Scientist: The binder covers a largely helical surface of its target, an AraC domain transcriptional regulator from Eubacteriales Family XIII. Incertae Sedis, where aromatic side chains and alanines lie among charged residues. The sequence may be just one domain of that protein.

Here is the target: MATLYDKNYELPKGCYGLTKPTYIVVTARIRAYPEFKRKIARIDDKSEINLTEDDILAKNCMQAFVDAIEAGTAWISEEYREPIWKYAIKHYEHGVTWEDIAEEYHYSSSHLRLQYVKFVYGVAFELGEII

And the starting binder, a nanobody: QVQLQESGGGLVQAGSSLRLACAATGSTSGIRIMGWYRQAPGKQRGMVAIINSSGVTEYADSVKGRFTISRDNAKNTVYLQMNSLKPEDTATYYCHAEQPNFEGDTLKTYNYWGQGTQVTVSS

The predicted pose of the binder on its target:
Amino acid sequence: MATLYDKNYELPKGCYGLTKPTYIVVTARIRAYPEFKRKIARIDDKSEINLTEDDILAKNCMQAFVDAIEAGTAWISEEYREPIWKYAIKHYEHGVTWEDIAEEYHYSSSHLRLQYVKFVYGVAFELGEII
Amino acid sequence: QVQLQESGGGLVQAGSSLRLACAATGSTSGIRIMGWYRQAPGKQRGMVAIINSSGVTEYADSVKGRFTISRDNAKNTVYLQMNSLKPEDTATYYCHAEQPNFEGDTLKTYNYWGQGTQVTVSS
Repeated sequence: MATLYDKNYELPKGCYGLTKPTYIVVTARIRAYPEFKRKIARIDDKSEINLTEDDILAKNCMQAFVDAIEAGTAWISEEYREPIWKYAIKHYEHGVTWEDIAEEYHYSSSHLRLQYVKFVYGVAFELGEII
Repeated sequence: QVQLQESGGGLVQAGSSLRLACAATGSTSGIRIMGWYRQAPGKQRGMVAIINSSGVTEYADSVKGRFTISRDNAKNTVYLQMNSLKPEDTATYYCHAEQPNFEGDTLKTYNYWGQGTQVTVSS
């Protein structure tokens, strides 16, 4: 797991409210985005007769996480949104590394890691997790 | 397909105020950032003010304290309140919107521009 406090890493300006526990929790939520999308899709495929109250509650909860994660991309500088999103979605389930992204998009991994911290901060903000 | 329509420009004297409005129509769901840019003849277009869907704003240094951006999400409209106008504020003001499209591991951001509204500030 990438940590907020890598030895040569500083928090980007404007991200000082992001604690390590919050970073860990929010990163885990971001990693679950593909699963949230799949579960929501399964619920949406149910007929109204098979749709339960528990399904509706679960969908609303997962949709709130989906919405916050998507909104968090606005905190990323525009030119980095594509590579950061690809990393965020593919890292956990498909093993994509920062080196893979850096090579594909021709950015330094240090710049990408800084932008990822902005993304995590943005998602935390949208979730109401910034104190 | 998003269309942006600016209004509220005009000719005013220095020290006056103007309020610009920009209405977004069409497929407006998911617009995350809206803003105002300006361009004087012979200059590059530059950011004036931007606001995201959560109400977080950013301003160019030259307009801080004088201009205020706000957003009415129900009307898909952003406003720019311009106070204490200076001749240096003379420009064509363009509305801008960013709309992300999320498809699996791919995120593409679409940028939309209005046709512009002229603001002229005489000394």

Numbering runs sequentially along each chain, with no antibody scheme. How do the two meet?

Colleague: All structures and binding changes here are computed, not measured. The nanobody's CDR1 loop lies by the target's Glu70, Ala71 and Ala74, and CDR2 by Trp75, Phe125 and Glu126. CDR3 spreads across the stretch from Glu70 to Lys90. Each variant is compared with the reference, the best design so far.

Scientist: What does p.Leu107Phe in CDR3 do?

Colleague: It comes out far behind in the prediction. Leu107 rests against the target's Thr73, Arg81 and Trp85, whereas the variant has no reliably placed complex. A rigid aromatic ring may be too bulky for that space.

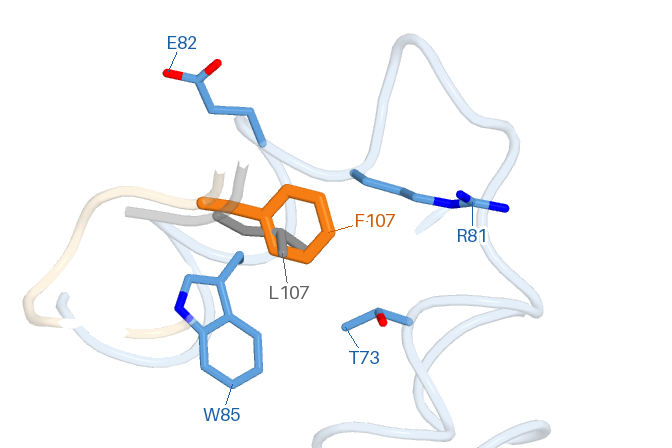
The p.Leu107Phe edit by target Thr73, Arg81, Glu82 and Trp85, with the old side chain gray, the new one orange and target residues blue. Throughout, dashed lines are the polar contacts of just the one model drawn; only those that persist from model to model count as bonds in the text.

Scientist: And p.Ser54Met in CDR2?

Colleague: That variant is expected to be a weaker binder. Serine donates a hydrogen bond to the target's Glu126, while methionine lacks the hydroxyl and finds no lasting partner. The binder shifts: its Asp105 gains contact with the target's Lys86, but its Arg32, Ile33 and Val56 lose their packing on Ala71, Ala74 and Trp75 respectively.

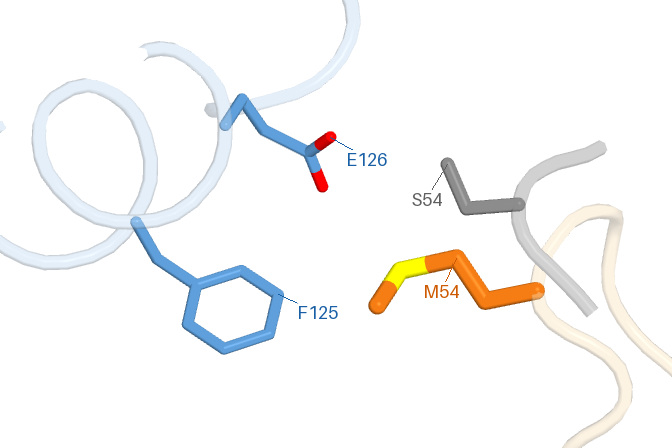
The p.Ser54Met edit near target Phe125 and Glu126.

Scientist: What about p.Leu107Gly?

Colleague: The prediction puts it far behind. Glycine has no side chain to lay against the target's Thr73, Arg81 and Trp85, and the binding position becomes uncertain. Since phenylalanine also fares poorly, the site seems to need filling with something of leucine's size and shape.

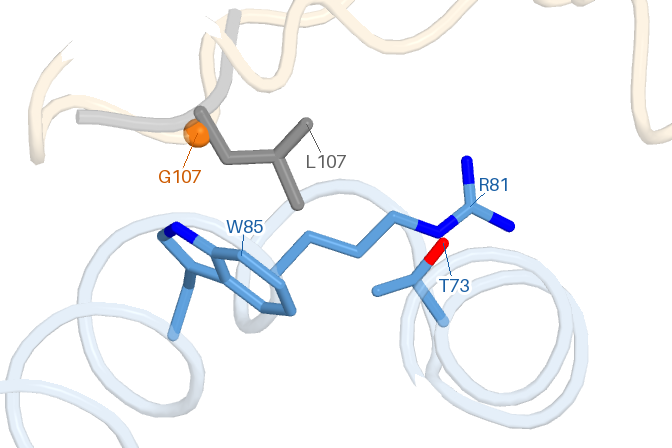
The p.Leu107Gly edit with target Thr73, Arg81 and Trp85.

Scientist: How does p.Arg32Met in CDR1 fare together with p.Asp105Pro in CDR3?

Colleague: A much weaker binder is expected. In the reference, Arg32 forms a salt bridge with the target's Glu70 and touches Ala71, while Asp105 pairs with Lys90 and lies against Ile89. Both charges go, proline restricts the backbone, and no dependable pose emerges. Either edit could be responsible.

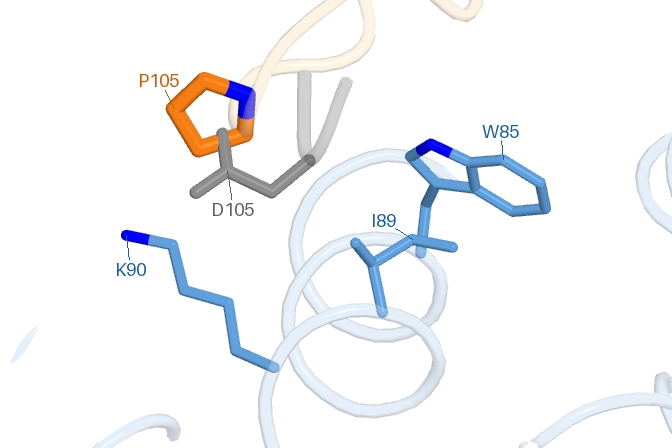
The p.Asp105Pro edit near target Trp85, Ile89 and Lys90.

Scientist: What happens with p.Glu58Asn in CDR2?

Colleague: It comes out ahead in the prediction and becomes the reference. Glu58 has no persistent target contact, and asparagine only grazes the target's Asp6, so contacts explain little. Removing a negative charge near that aspartate may ease repulsion.

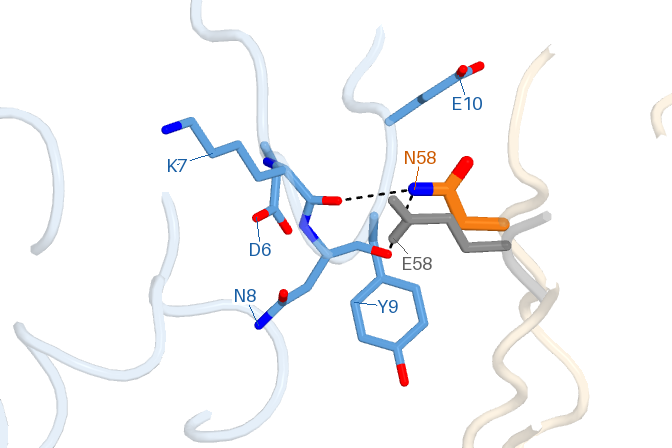
The p.Glu58Asn edit beside target Asp6, Lys7, Asn8, Tyr9 and Glu10.

Scientist: With Asn58 in place, how about p.Asn52Phe in CDR2 plus p.Glu98Asp in CDR3?

Colleague: This pair falls far behind in the prediction. Asn52 only brushes the target's Glu126, and Glu98 makes a salt bridge with Arg81 despite the like charge of nearby Glu78. The variant cannot be placed with confidence. The ring might crowd the interface, or the shorter aspartate might fall short of Arg81; the effects can't be separated.

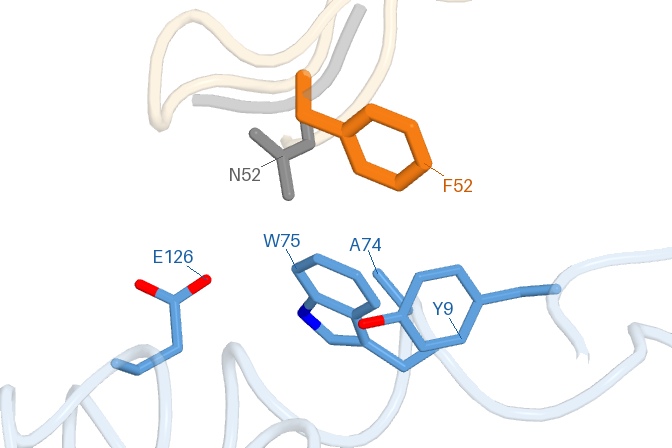
The p.Asn52Phe edit among target Tyr9, Ala74, Trp75 and Glu126.

Scientist: And p.Gly104Ala with p.Asp105Glu, both in CDR3?

Colleague: Together they are expected to weaken binding. The backbone of Gly104 hydrogen-bonds to the target's Trp85, and alanine loses that bond. Glu105 keeps the salt bridge to Lys90 but gives up the packing on Ile89. Preserving charge is apparently not enough, perhaps because the loop's exact shape matters, though neither edit is isolated.

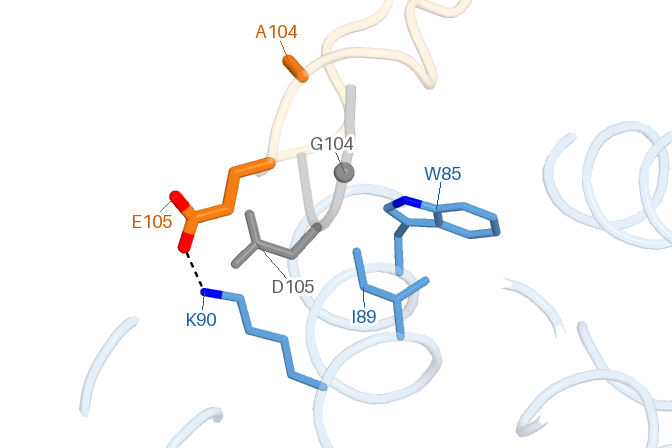
The p.Gly104Ala and p.Asp105Glu edits with target Trp85, Ile89 and Lys90.

Scientist: What comes of p.Ile33Phe in CDR1 with p.Asn52Tyr?

Colleague: That variant is expected to bind far more weakly. Ile33 sits against the target's Ala74, and Asn52 is just within reach of Glu126. With rings at both positions, there is no trustworthy pose. Crowding is plausible, but I can't assign it to either ring.

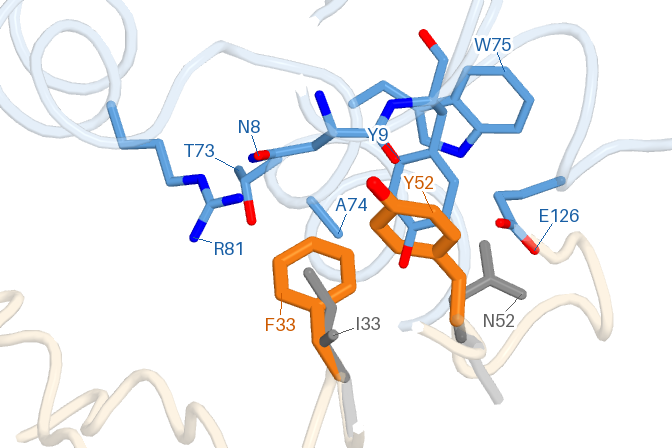
The p.Ile33Phe and p.Asn52Tyr edits near target Tyr9, Ala74, Trp75 and Glu126, with the variant laid onto the earlier design's pose.

Scientist: What does reversing a charge with p.Glu98Lys do?

Colleague: It lands far behind in the prediction. Lysine might seem to suit the target's Glu78, but it forfeits the salt bridge with Arg81 and would repel that arginine. The binder adopts a different pose, with Lys98 merely skimming the target's Phe125 and Ile131. I infer that pairing with Arg81 outweighs the repulsion from Glu78.

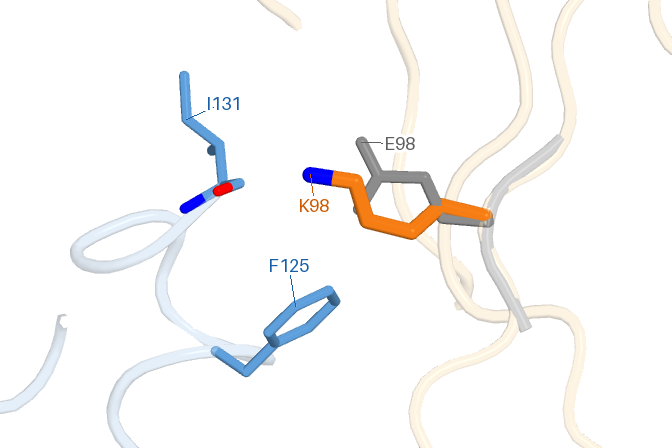
The p.Glu98Lys edit near target Phe125 and Ile131, with the old binder laid onto the new pose.

Scientist: How about p.Val56Leu in CDR2 with p.Pro100Ser in CDR3?

Colleague: The expectation is a weaker binder. Val56 nestles against the target's Trp75 and Phe125, while leucine keeps only Trp75. Position 100 has no stable target contact either way, though losing proline could loosen the loop. Valine's compact branching may fit better, but both edits could contribute.

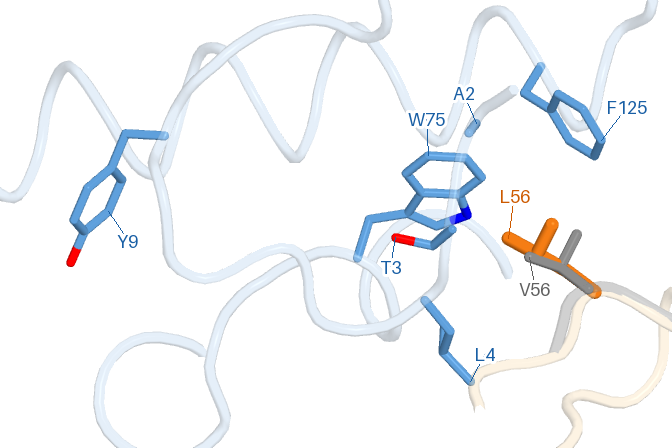
The p.Val56Leu edit near target Leu4, Tyr9, Trp75 and Phe125.

Scientist: And p.Arg32Tyr with p.Val56Ser?

Colleague: They come out behind in the prediction. Tyrosine trades arginine's salt bridge to the target's Glu70 for a hydrogen bond and still lies against Glu70 and Ala71. The small, polar Ser56 retains Trp75 but loses Phe125, and the pose shifts. Both variants at position 56 lose Phe125, which is suggestive, although each carries another edit.

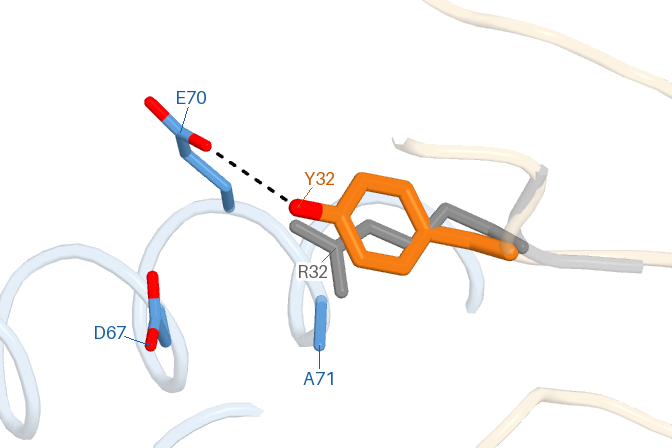
The p.Arg32Tyr edit with target Asp67, Glu70 and Ala71.

Scientist: What is the effect of p.Phe102Met in CDR3?

Colleague: Binding is expected to be weaker. Methionine touches the target's Glu70, Thr73 and Trp85 just as phenylalanine does, but elsewhere the binder's Lys108 loses its salt bridge to Glu82. A flat, rigid ring may pack more closely and steady the loop better than a flexible chain.

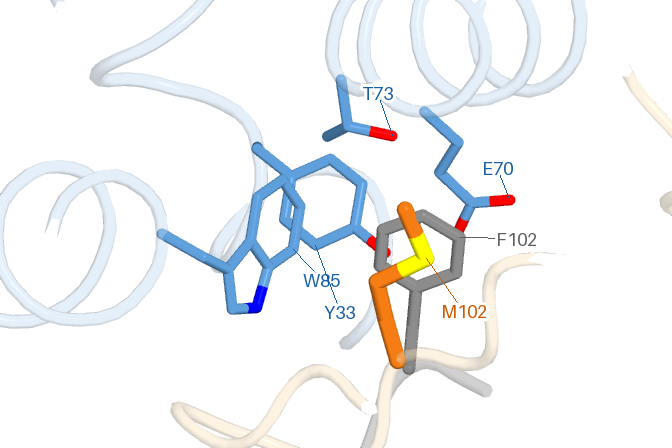
The p.Phe102Met edit among target Tyr33, Glu70, Thr73 and Trp85.

Scientist: What about p.Arg32Tyr with p.Asn52Leu?

Colleague: This variant is expected to be a stronger binder, and both edits enter the reference. The pose shifts, and Tyr32 lies against the target's Glu70 and Ala71 without the old salt bridge. Where Asn52 hardly reached Glu126, Leu52 settles onto Ala74 and Trp75. Leucine plausibly covers that nonpolar patch without the bulk of the rings tried there, but the gain belongs to the pair.

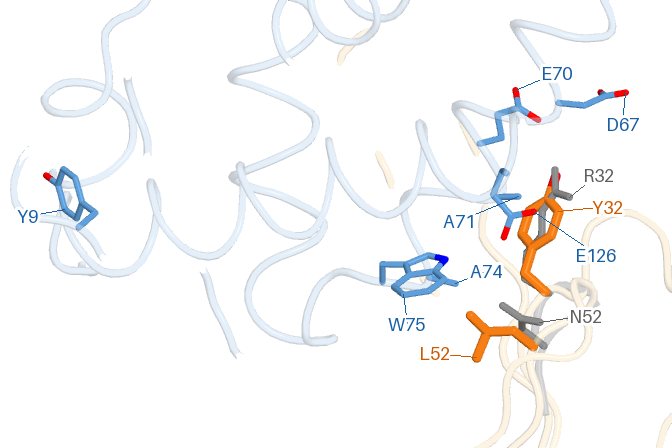
The p.Arg32Tyr and p.Asn52Leu edits with target Glu70, Ala71, Ala74, Trp75 and Glu126.

Scientist: How does p.Leu107Phe fare on this reference?

Colleague: Again it trails far behind in the prediction. The ring keeps leucine's contacts with the target's Thr73, Arg81 and Trp85 and adds Glu82, but the binder moves. Its Tyr32 gains a hydrogen bond to Glu70, while its Gly104 and Asn111 lose theirs to Trp85 and Glu78, and Asp105 leaves Ile89. The ring seems to fit only by disturbing the rest of CDR3.

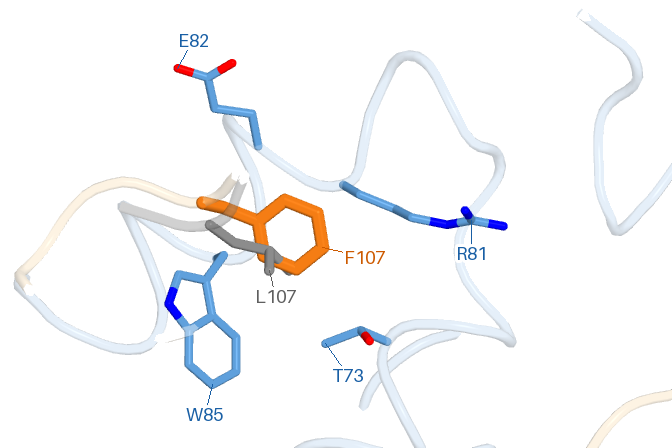
The p.Leu107Phe edit with target Thr73, Arg81, Glu82 and Trp85.

Scientist: And p.Tyr32Lys?

Colleague: It is expected to be a weaker binder. Tyrosine's packing on the target's Glu70 and Ala71 disappears, and lysine holds no steady contact despite the nearby acid. Covering that surface, as tyrosine and arginine both do, seems to matter more here than charge alone.

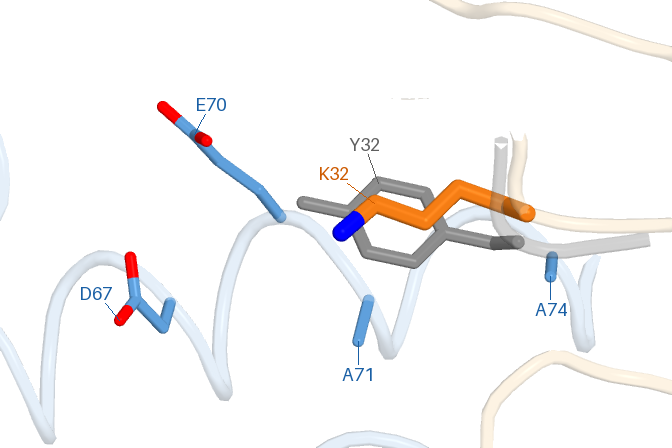
The p.Tyr32Lys edit near target Asp67, Glu70, Ala71 and Ala74.

Scientist: What does p.Gly30Lys in CDR1 do?

Colleague: The prediction puts it ahead, so Lys30 joins the reference. Gly30 has no regular partner, whereas lysine forms a salt bridge with the target's Glu70 as the pose adjusts. That probably helps because Glu70 regains a positive partner while the binder's Tyr32 keeps its packing.

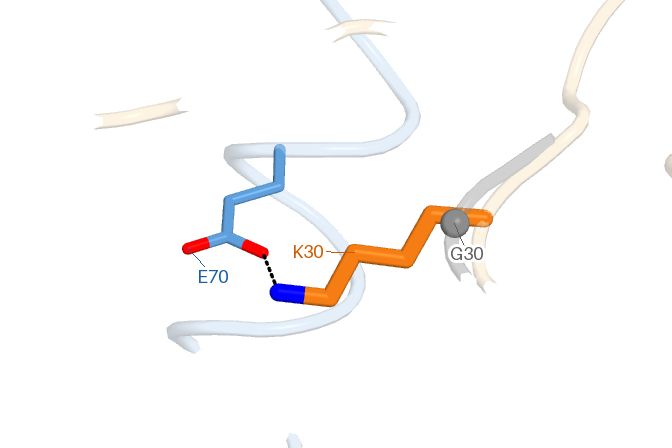
The p.Gly30Lys edit with target Glu70.

Scientist: How about p.Gly104Ile with p.Thr109Gly, both in CDR3?

Colleague: They come out far behind in the prediction. Ile104 touches the target's Pro34 but loses glycine's backbone hydrogen bond to Trp85, which the binder's Glu103 takes over. The binder's Asp105 slips off Ile89, and Gly109 loses threonine's faint contact with Glu78 and Arg81. As with alanine, a side chain at 104 may distort the loop, though glycine is never replaced alone.

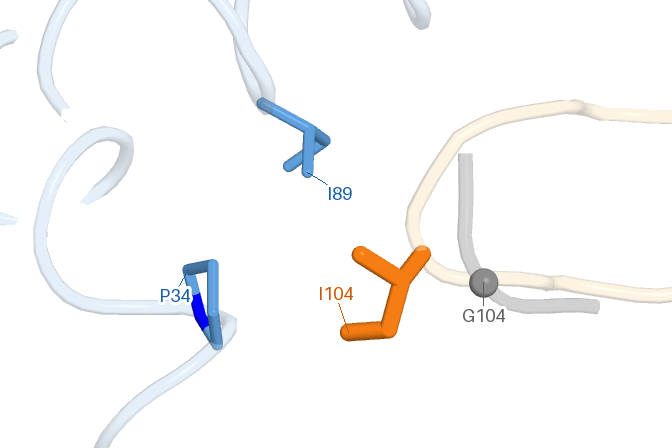
The p.Gly104Ile edit near target Pro34 and Ile89.

Scientist: And p.Ile33Val?

Colleague: It comes out about level in the prediction, and the reference keeps Ile33. Valine still rests on the target's Ala74, although the binder's Leu52 loses its contact there. Either branched side chain appears adequate.

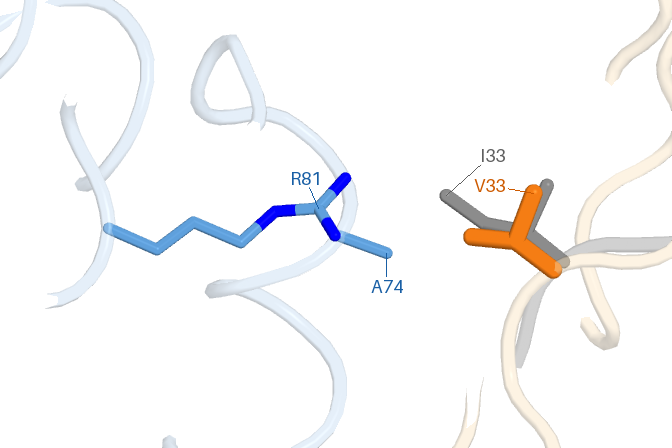
The p.Ile33Val edit with target Ala74 and Arg81.

Scientist: Which design is best overall?

Colleague: The one carrying p.Gly30Lys, p.Arg32Tyr, p.Asn52Leu and p.Glu58Asn. It comes out far ahead of the start in the prediction, with a confidently modelled interface.

Its sequence is: QVQLQESGGGLVQAGSSLRLACAATGSTSKIYIMGWYRQAPGKQRGMVAIILSSGVTNYADSVKGRFTISRDNAKNTVYLQMNSLKPEDTATYYCHAEQPNFEGDTLKTYNYWGQGTQVTVSS

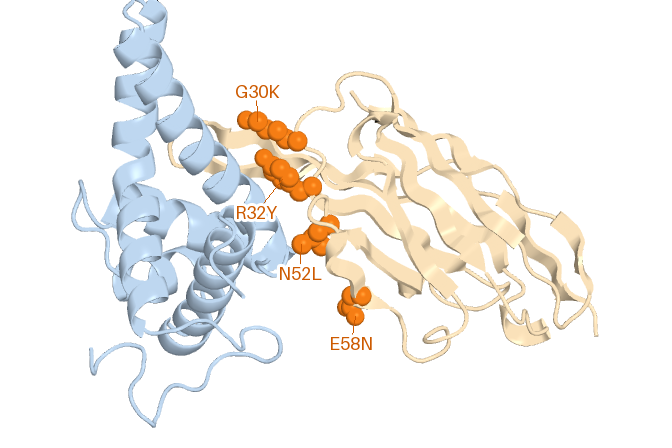
The whole final complex, with the target pale blue, the binder pale orange and side chains that differ from the start as orange spheres.

Scientist: So what does this target want from a binder?

Colleague: The predictions favor keeping CDR3 intact: Leu107 against the target's Thr73, Arg81 and Trp85, an aromatic Phe102 beside it, and Gly104 bonding through its backbone to Trp85. They favor acids facing the target's positive charges, Glu98 at Arg81 and Asp105 at Lys90, with the binder's Asn111 hydrogen-bonding to Glu78.

In CDR1, they favor Lys30 pairing with the target's Glu70, Tyr32 covering Glu70 and Ala71, and isoleucine or valine at 33 over Ala74. In CDR2, they favor moderately sized nonpolar side chains, Leu52 and Val56, on the target's Ala74, Trp75 and Phe125, with a small Ser54, now against Phe125, and a neutral Asn58.

They disfavor phenylalanine or glycine at binder position 107, lysine at 98 or 32, and methionine at 54 or 102. Rings at 33 or 52 and replacements for Gly104, Asp105 or Val56 also look risky, though that evidence comes only from paired edits.